# Fitting an antibody Fv to the helical face of acylphosphatase

An aspartate near the start of a helix marked this site on acylphosphatase. In the starting antibody Fv it met both chains at once, with a heavy-chain leucine and tyrosine against it and a light-chain arginine pairing with its charge.

Target sequence: MFRIHVMVSGDVQGVWFRISTQDKANELGLTGWVKNLFSNAVEIVAEGDMDNLALLAGWLQDGPPNATVDKISIEWEEKEESEFSSFEIHR

Starting Fv: VH: EVQLQQSGAELVKPGASVKISCKASGYSFKDLLMNWVKQSRGKSLEWIGYIVSNGDITNYNQRFKGKATLTVDKSSSTAYIQLNSLTSEDSAVYYCARYIPSRGKTFEYWGQGTSVTVSS VL: DIVMTQTTSSLSASLGDRVTISCRASQDVGNYLNWYQQKPDGTVKLLLYYTSNLASGVPSRFSGSGSGTDYSLTISNLEPEDIATYYCQQRRSLPSTFGGGTKLEIK

In silico complex, binder last:
């Protein structure tokens, strides 16, 4: 069981980024959340299987069609058990 | 149908490098995740690492850092492993294995293996 | 690293038999445990993932069970095509690690 903590910056707000991330996370069976930050960035926390998390991280490199991702940071953490029961959009 | 075709067997001298290809076909190539696995003669399987095609996201077994380099060519749906500074301990069969999640199911398909023999 | 142990390295059985192959982890792997079949020609395929889920195209005579550190693969009604070596793999912690394998032969 793993967690990733992702920060995405660029032209990533107002382009359906959060709903698209939720859709992708649900497709991959991942839990967690996504939210917009004041810094014109998007923050994602996702938990689940290592391979599914790697695929989500790959998808986040581009995001939805209208997004422009300039920079992405990804931090990995090993977890004993999940802290989330679904993948939610915050705020 | 998903298929993985690996390049042919390699006979190489100590100290050389080799690059093995693994071409994927039969499924969407947008989200290619490729694992690489080593099997020495008479021994178990060792996980080398994986690469995700989008963003070249890699994760390596620490034992293979500096030995193996994983790359991918998205346009040809081909993953590569390069093995550097070869010694007899690198003689093995190398497998690629593609991971494909689909709505609560997991699909994993393996290439046929590529034999690498390092000899003087 | 998590050490995966398959104590039985070789197993002989008759066609139609039920066999069980064991796998023990050096620490709890939380059911993140796969099983693979390697045929004599070197062909490898995934049999089971997350302890008990059958991979696509795998016959229902294969089943998996276990939790914590102790896992098993059961093959019922052995068929000639089941001649292979069977490996467990943990995917709980990095690096992912495999058991030593159990070679299944038909008497």
């Amino acid at each position: 069981m793993f967690r990733i903590h992702v920060m995405v910056s660029g032209d990533v707000q107002g382009v359906w980024f959060r709903i698209s991330t939720q859709d992708k996370a649900n497709e991959l069976g991942l839990t967690g959340w996504v939210k917009n930050l004041f810094s014109n960035a998007v923050e994602i926390v996702a938990e689940g299987d290592m391979d599914n998390l790697a695929l989500l991280a790959g998808w986040l490199q581009d995001g939805p069609p209208n997004a422009t991702v300039d920079k992405i940071s990804i931090e990995w953490e090993e977890k004993e058990e999940s802290e989330f029961s679904s993948f939610e959009i915050h705020r | 149908e998903v298929q993985l075709q690996q390049s042919g067997a390699e006979l190489v001298k100590p100290g050389a490098s080799v690059k093995i290809s693994c071409k994927a076909s039969g499924y969407s190539f947008k989200d290619l995740l490729m694992n690489w696995v080593k099997q020495s003669r008479g021994k178990s399987l060792e996980w080398i690492g994986y690469i995700v095609s989008n963003g070249d996201i890699t994760n390596y077994n620490q034992r293979f850092k500096g030995k193996a380099t994983l790359t991918v060519d998205k346009s040809s749906s081909t993953a590569y492993i390069q093995l550097n500074s070869l010694t007899s301990e690198d003689s093995a069969v190398y497998y690629c294995a593609r991971y494909i999640p689909s709505r609560g199911k997991t699909f994993e398909y393996w290439g046929q293996g590529t034999s690498v023999t390092v000899s003087s | 690293d998590i050490v995966m142990t398959q104590t039985t390295s070789s197993l002989s059985a008759s066609l139609g038999d039920r066999v069980t192959i064991s796998c023990r982890a050096s620490q709890d792997v939380g059911n993140y445990l796969n099983w693979y079949q390697q045929k004599p020609d070197g062909t490898v395929k995934l049999l089971l993932y997350y302890t008990s889920n059958l991979a696509s195209g795998v016959p229902s005579r294969f089943s998996g069970s276990g939790s914590g550190t102790d896992y098993s693969l059961t093959i019922s009604n052995l068929e000639p095509e089941d001649i292979a070596t069977y490996y467990c793999q943990q995917r709980r912690s990095l690096p992912s690690t495999f058991g030593g394998g159990t070679k299944l032969e038909i008497k």

All structures and effects on binding described here were computed rather than measured. Antibody residues are labelled heavy or light and numbered sequentially along each chain, not by an antibody numbering scheme. Residues without a chain label belong to the target.

At the outset, heavy Leu33, heavy Tyr99 and light Arg91 surrounded that aspartate, Asp51. CDR-H2 followed the same helix toward Asp62, while CDR-L3 reached Met50 and Glu78. Each round modified the current lead and was compared with it.

## 1. Heavy D31E

The predicted outcome of heavy D31E for target engagement was essentially no change. This CDR-H1 aspartate formed a salt bridge with Lys24. The longer glutamate kept it, rested against Trp59 and hydrogen-bonded to that residue's backbone. Light Arg92 meanwhile lost its salt bridge with Glu78, perhaps offsetting the gain. The starting design remained the lead.

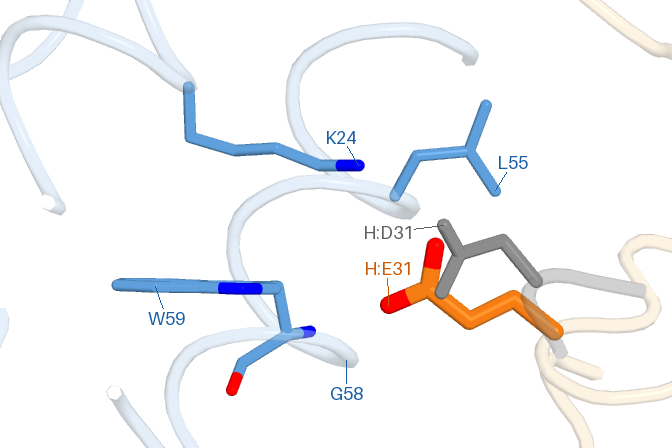
Heavy D31E, with the old side chain in gray, the new one in orange, and target Lys24, Leu55, Gly58 and Trp59 in blue. Dashes in these pictures mark polar contacts in a single prediction; only those that persist from model to model count as bonds in the text.

## 2. Heavy R103Y

For the heavy R103Y variant, the modelled interface bound better. The CDR-H3 arginine had only grazed Glu27. Tyrosine lay against Asn26 and Glu27, and its backbone hydrogen-bonded to that of Glu27. A flat ring probably seated the loop on this helix better than a flexible chain did. Although heavy Tyr50 left Met50 and light Arg92 lost its bonds to Glu78 and Lys79, the variant became the current lead.

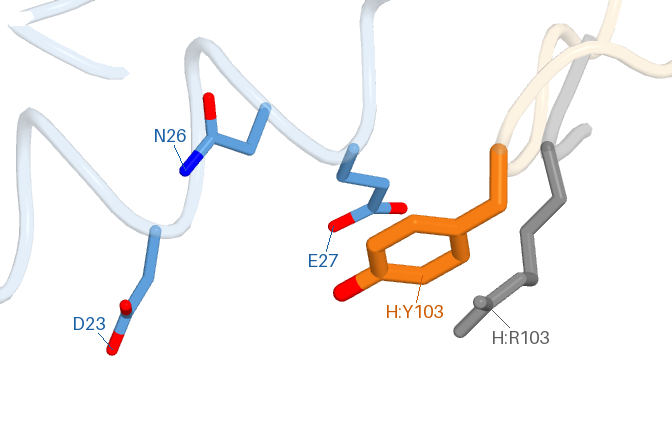
Heavy R103Y beside target Asp23, Asn26 and Glu27.

## 3. Light L94R

Predicted affinity for the light L94R variant went down. Leucine at this CDR-L3 position had touched Met50, whereas arginine reached Phe2 and Trp76 as well. Light Arg92 also gained contacts with Met1, Lys79 and Glu80. Across the interface, however, heavy Tyr103 lost its backbone hydrogen bond to Glu27, which may have outweighed the added contact. The substitution was set aside.

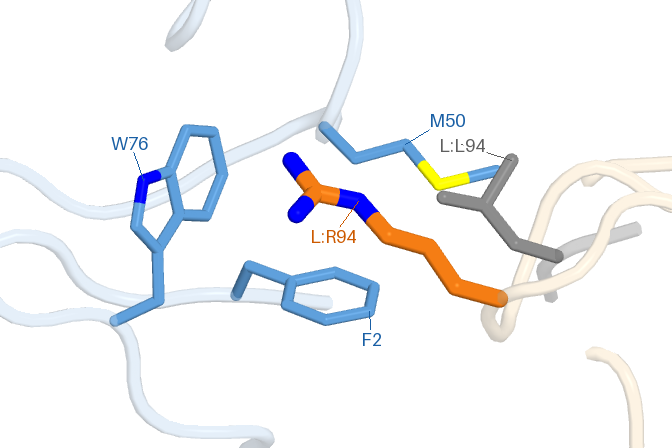
Light L94R with target Phe2, Met50 and Trp76.

## 4. Heavy Y103S + light S93A

The heavy Y103S + light S93A variant was expected to bind less avidly than the current lead. Heavy Ser103 kept none of the tyrosine's hold on Asn26 and Glu27. Light Ala93, like the serine before it, only brushed the target, and heavy Tyr50 regained Met50. Losing the ring seemed the likelier cause, but the substitutions were not tested separately. Neither was kept.

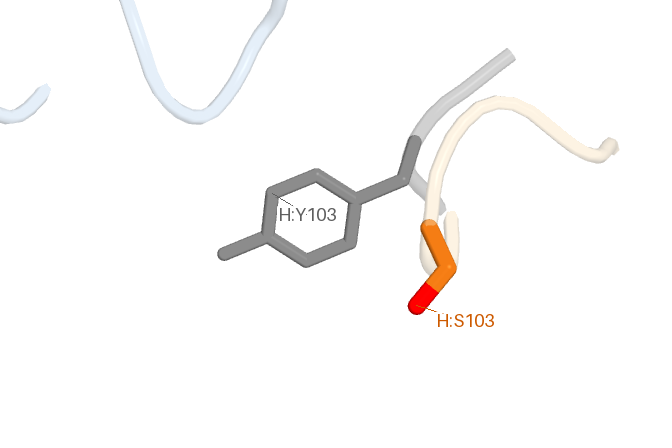
Heavy Y103S, with the old binder laid onto the new pose and no target residue near enough to draw.

## 5. Heavy P101F + light S93N

Taken together, heavy P101F + light S93N strengthened predicted binding. In CDR-H3, phenylalanine retained the proline's contacts with Leu28 and Asn52 but gave up Leu55. In CDR-L3, a faint touch on Glu78 gave way to no lasting contact. The larger ring may have covered Leu28 better, or removing proline may have relaxed the loop, but neither substitution could be credited alone. Both entered the current lead.

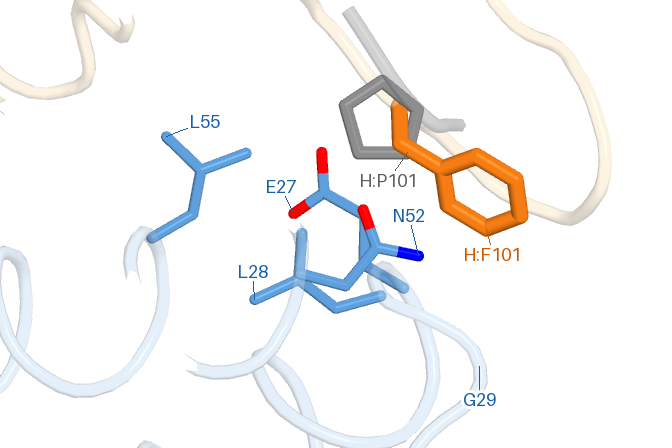
Heavy P101F among target Glu27, Leu28, Gly29, Asn52 and Leu55.

## 6. Heavy L32I

The computed outcome of heavy L32I for target engagement was an improvement. Leucine and isoleucine both made only glancing contact with Leu55, so the contacts did not explain the gain. Branching closer to the backbone might have steadied CDR-H1 next to heavy Leu33. The substitution was carried forward.

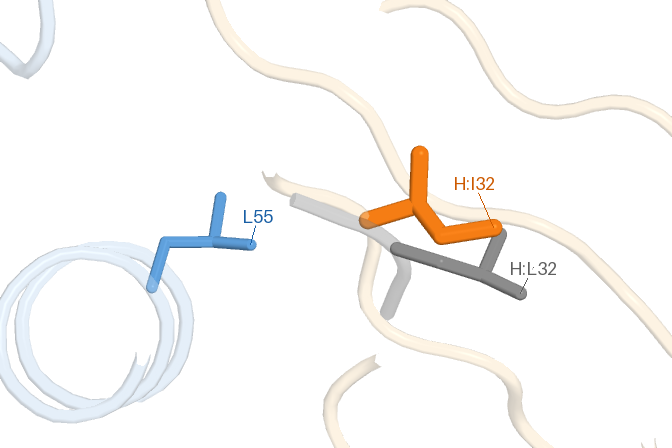
Heavy L32I near target Leu55.

## 7. Heavy Y99S + light R91F

For heavy Y99S + light R91F, modelled binding was far worse. Heavy Tyr99 in CDR-H3 had rested on Asp51 and Leu55 and hydrogen-bonded to Asn52, while light Arg91 in CDR-L3 had paired with Asp51. Without the tyrosine and the positive charge, the antibody could not be placed reliably on the target. The pair probably dismantled the centre of the interface, though the share of each was unknown. The current lead stood.

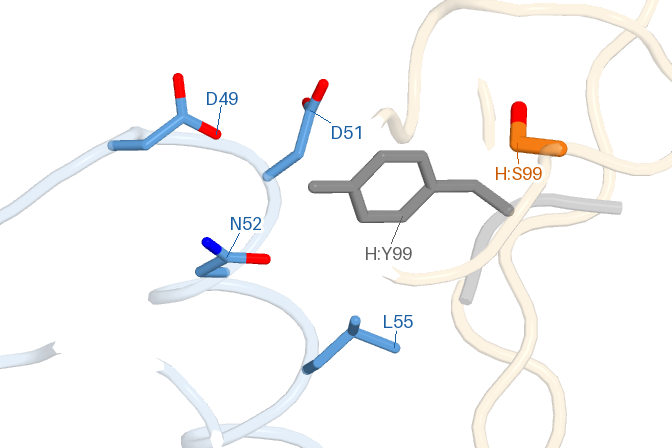
Heavy Y99S with target Asp49, Asp51, Asn52 and Leu55.

## 8. Light L94R

Predicted affinity went up when light L94R was tried on the updated lead. Arginine kept the leucine's contact with Met50 and added Trp76, plausibly because its long chain and flat tip suited these side chains. Light Arg91 gained a salt bridge with Asp49, heavy Ile57 reached Gln61, and heavy Ser102 settled against Glu27.

In contrast to round 3, the arginine did not lie against Phe2, and the backbone bond of heavy Tyr103 survived. The intervening substitutions had apparently let the antibody accommodate arginine without loosening CDR-H3. This variant became the current lead.

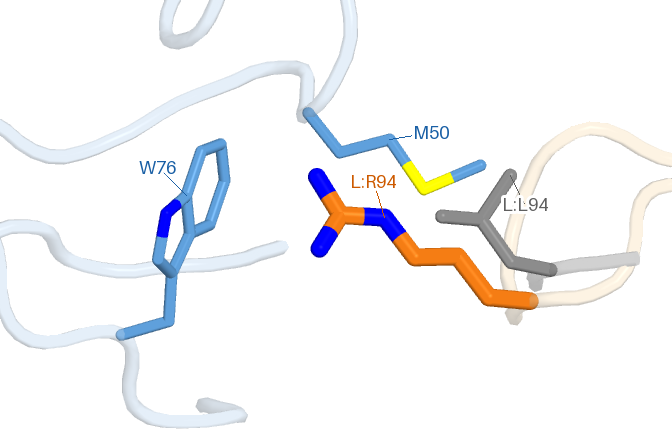
Light L94R with target Met50 and Trp76.

## 9. Light P95T

The light P95T variant was expected to bind far less avidly than the current lead. Neither residue made a persistent target contact, so the effect was probably indirect, with proline holding CDR-L3 in shape. Light Arg94 now touched Phe2, while heavy Tyr99 left Leu55 and heavy Ser102 released Glu27. Proline was retained.

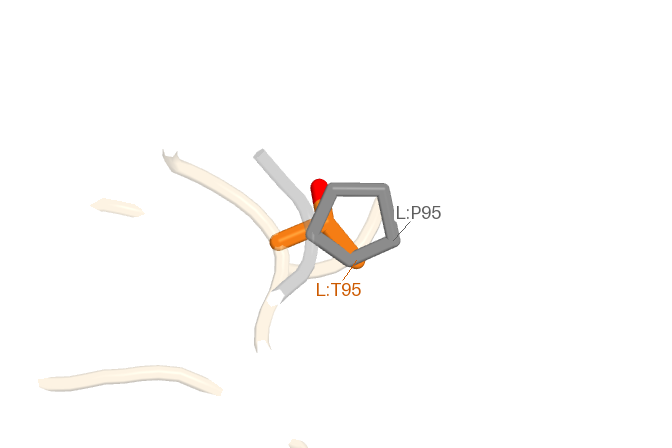
Light P95T, with no target residue near enough to draw.

## 10. Heavy S102K + light R91K

With heavy S102K + light R91K, the prediction was much weaker binding. In CDR-H3, lysine lost the serine's hydrogen bond and close fit to Glu27, and heavy Tyr103 also came away from that residue. Light Lys91 paired with Asp51 but not Asp49, and heavy Ile57 left Gln61. New bonds from heavy Tyr50 to Asp51 and heavy Lys105 to Asp49 evidently did not compensate. Positive charge alone seemed insufficient on this acidic surface, and the pair was dropped.

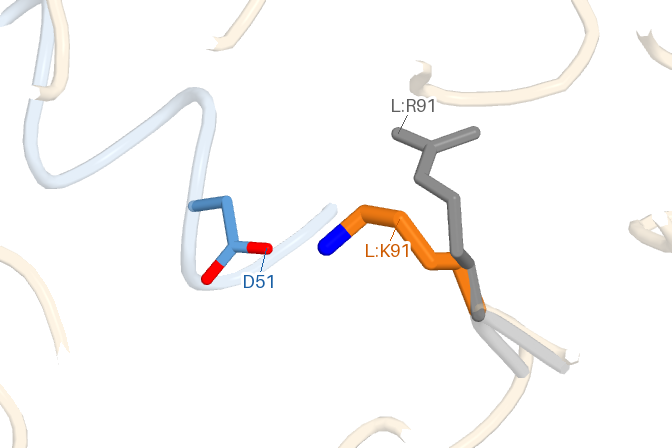
Light R91K near target Asp51, with the old binder laid onto the new pose.

## 11. Light R91K

The predicted outcome of light R91K alone was a large loss of engagement. Lysine again held Asp51 but not Asp49. Heavy Tyr50 gained a hydrogen bond to Asp51, while the heavy chain lost contacts with Gln61, Leu55 and Glu27. Arginine's broad guanidinium group could apparently span the neighbouring carboxylates as lysine's compact amine could not. This substitution sufficed for a loss like that of round 10, leaving the effect of heavy S102K unresolved. Arginine stayed.

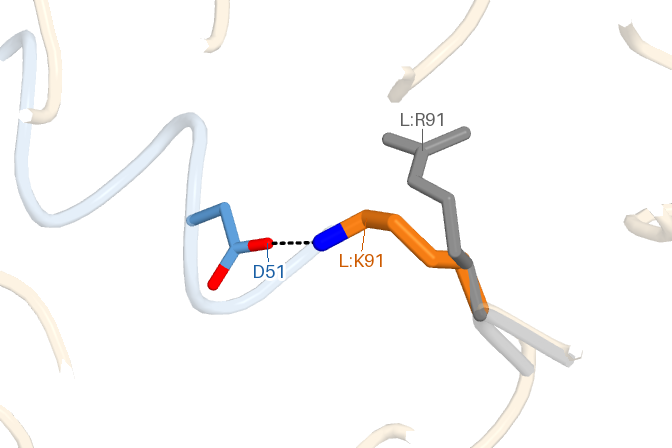
Light R91K and target Asp51, with the old binder superimposed on the new pose.

## 12. Heavy Y103R

For the heavy Y103R variant, the modelled interface bound worse. The restored arginine found no stable partner, and the tyrosine's packing and backbone bond with Glu27 vanished. Heavy Ser102 also lost Glu27, and heavy Leu33 lost Leu55. Together with rounds 2 and 4, this suggested that the ring helped position the surrounding loop. Tyrosine was kept.

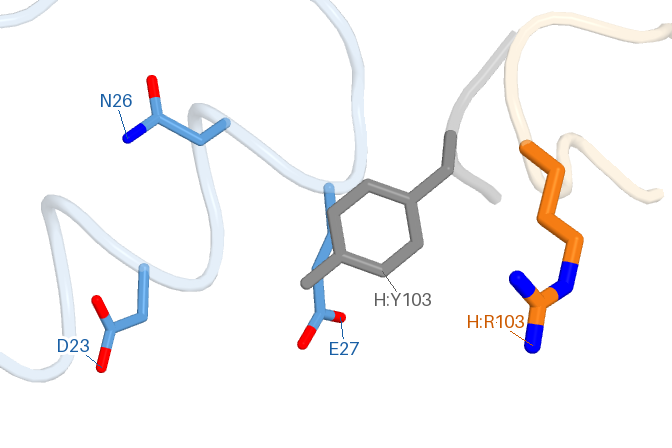
Heavy Y103R beside target Asp23, Asn26 and Glu27.

## 13. Heavy L33Y

Predicted affinity for the heavy L33Y variant fell sharply. This CDR-H1 leucine had fitted against Asp51 and Leu55, and tyrosine yielded no dependable bound arrangement. The rigid ring was perhaps too large for so central a position, although no contacts could be read to confirm it. The current lead was unchanged.

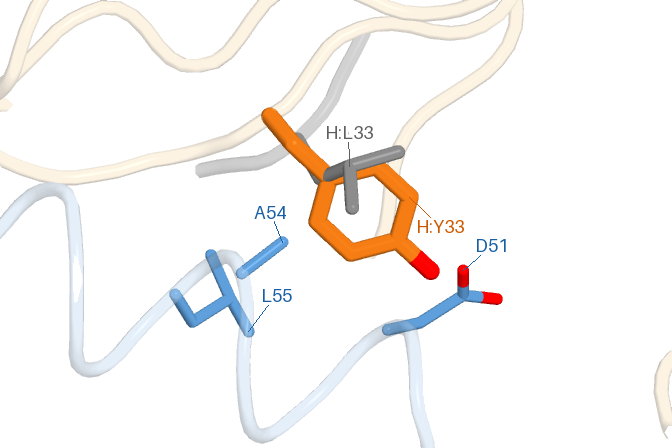
Heavy L33Y laid onto the earlier design's pose, with target Asp51, Ala54 and Leu55.

## 14. Heavy D56H

The heavy D56H variant was expected to bind about as well as the current lead. The CDR-H2 aspartate had leaned on Gln61, which histidine merely skimmed. Neither that contact nor the negative charge appeared to matter much, and the substitution was not adopted.

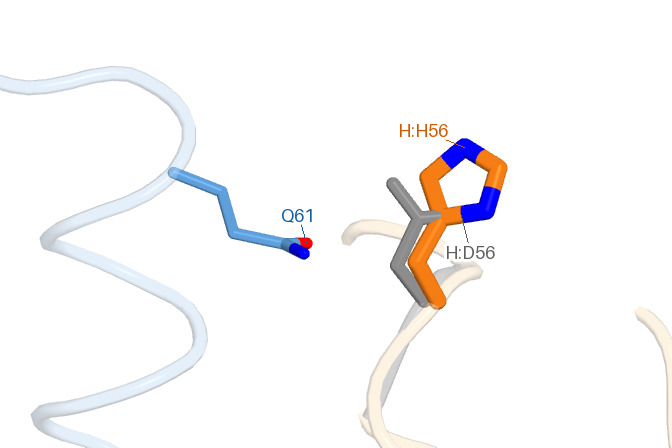
Heavy D56H near target Gln61.

## 15. Light Y32L

As for light Y32L, computed binding was about the same. The CDR-L1 tyrosine had lain against Asp49, and the smaller leucine scarcely reached it. With other contacts undisturbed, the ring seemed dispensable. The current lead nonetheless kept tyrosine.

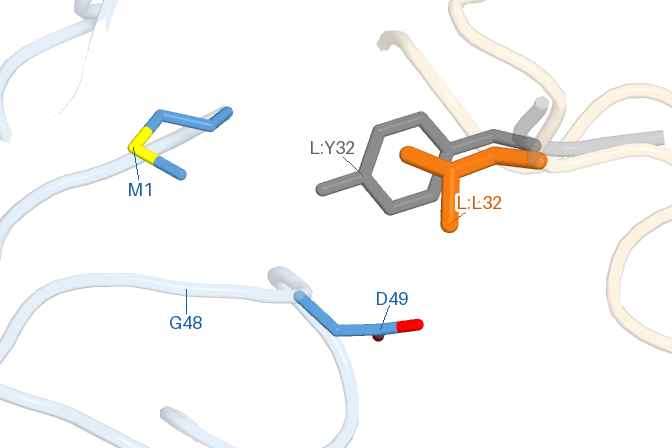
Light Y32L with target Met1, Gly48 and Asp49.

## 16. Heavy N54L

The predicted outcome of heavy N54L for target engagement was a large loss. This CDR-H2 asparagine had hydrogen-bonded to Asp62 and the backbone of Gly58. Leucine, similar in size, still touched Gly58 but could form neither bond, and heavy Ser102 lost Glu27 as well. The position appeared to depend on the polar amide, and asparagine remained.

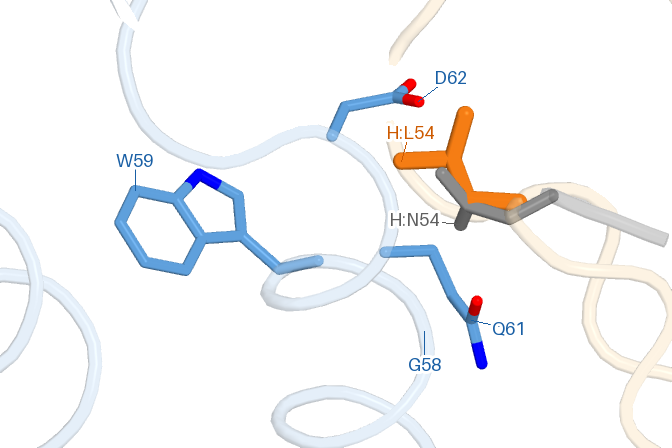
Heavy N54L with target Gly58, Trp59, Gln61 and Asp62.

## 17. Light Y32W

For the light Y32W variant, the modelled interface bound far worse. Tryptophan lost the tyrosine's contact with Asp49 and found no replacement. Heavy Ser102 and heavy Tyr103 also lost their hydrogen bonds to Glu27. Since leucine had been tolerated, the likelier cause was the bulky indole shifting the antibody on the target. The substitution was rejected.

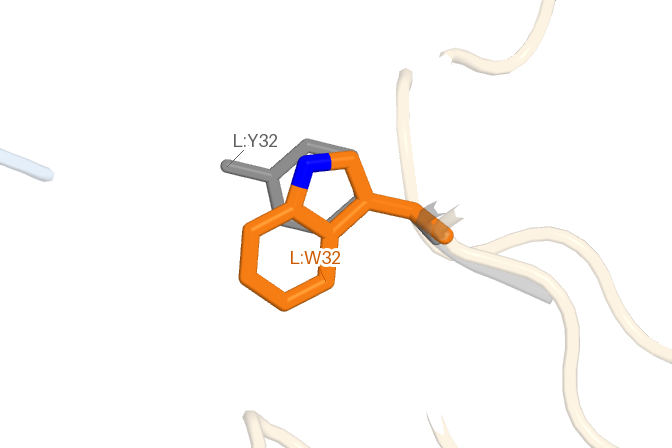
Light Y32W, with the old binder laid onto the new pose and no target residue near enough to draw.

## The final design

The best design overall was the lead from round 8, carrying heavy L32I + P101F + R103Y and light S93N + L94R. It was predicted to bind far better than the starting Fv, and its interface was modelled with confidence.

Final Fv: VH: EVQLQQSGAELVKPGASVKISCKASGYSFKDILMNWVKQSRGKSLEWIGYIVSNGDITNYNQRFKGKATLTVDKSSSTAYIQLNSLTSEDSAVYYCARYIFSYGKTFEYWGQGTSVTVSS VL: DIVMTQTTSSLSASLGDRVTISCRASQDVGNYLNWYQQKPDGTVKLLLYYTSNLASGVPSRFSGSGSGTDYSLTISNLEPEDIATYYCQQRRNRPSTFGGGTKLEIK

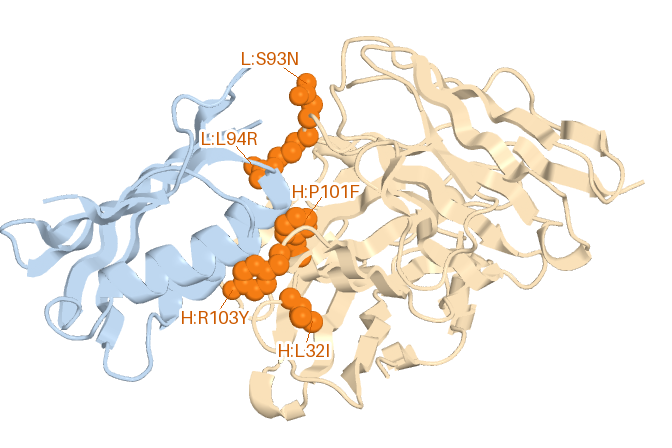
The whole final complex, with the target in pale blue, the binder in pale orange and side chains that differ from the start as orange spheres.

## What this target wants from a binder

At the centre, the predictions favored arginine at light 91 to span Asp49 and Asp51, and leucine at heavy 33 against Asp51 and Leu55. Heavy Tyr99 sat alongside them, though it was tested only in a pair. On one flank, they favored a hydrogen-bonding asparagine at heavy 54 for Gly58 and Asp62. On another, they favored tyrosine at heavy 103, which held Glu27 together with heavy Ser102. Many variants with weaker predicted binding had loosened that hold, even from a distance.

Isoleucine was preferred at heavy 32, and heavy Phe101 and light Asn93 were favored jointly. Arginine at light 94, against Met50 and Trp76, helped only once those substitutions were present. Heavy 31 tolerated glutamate, heavy 56 histidine and light 32 leucine, without gain.

The predictions argued against larger rings at heavy 33 or light 32, lysine at light 91, arginine at heavy 103, a nonpolar replacement at heavy 54, and giving up light Pro95, which seemed to support the interface without being part of it.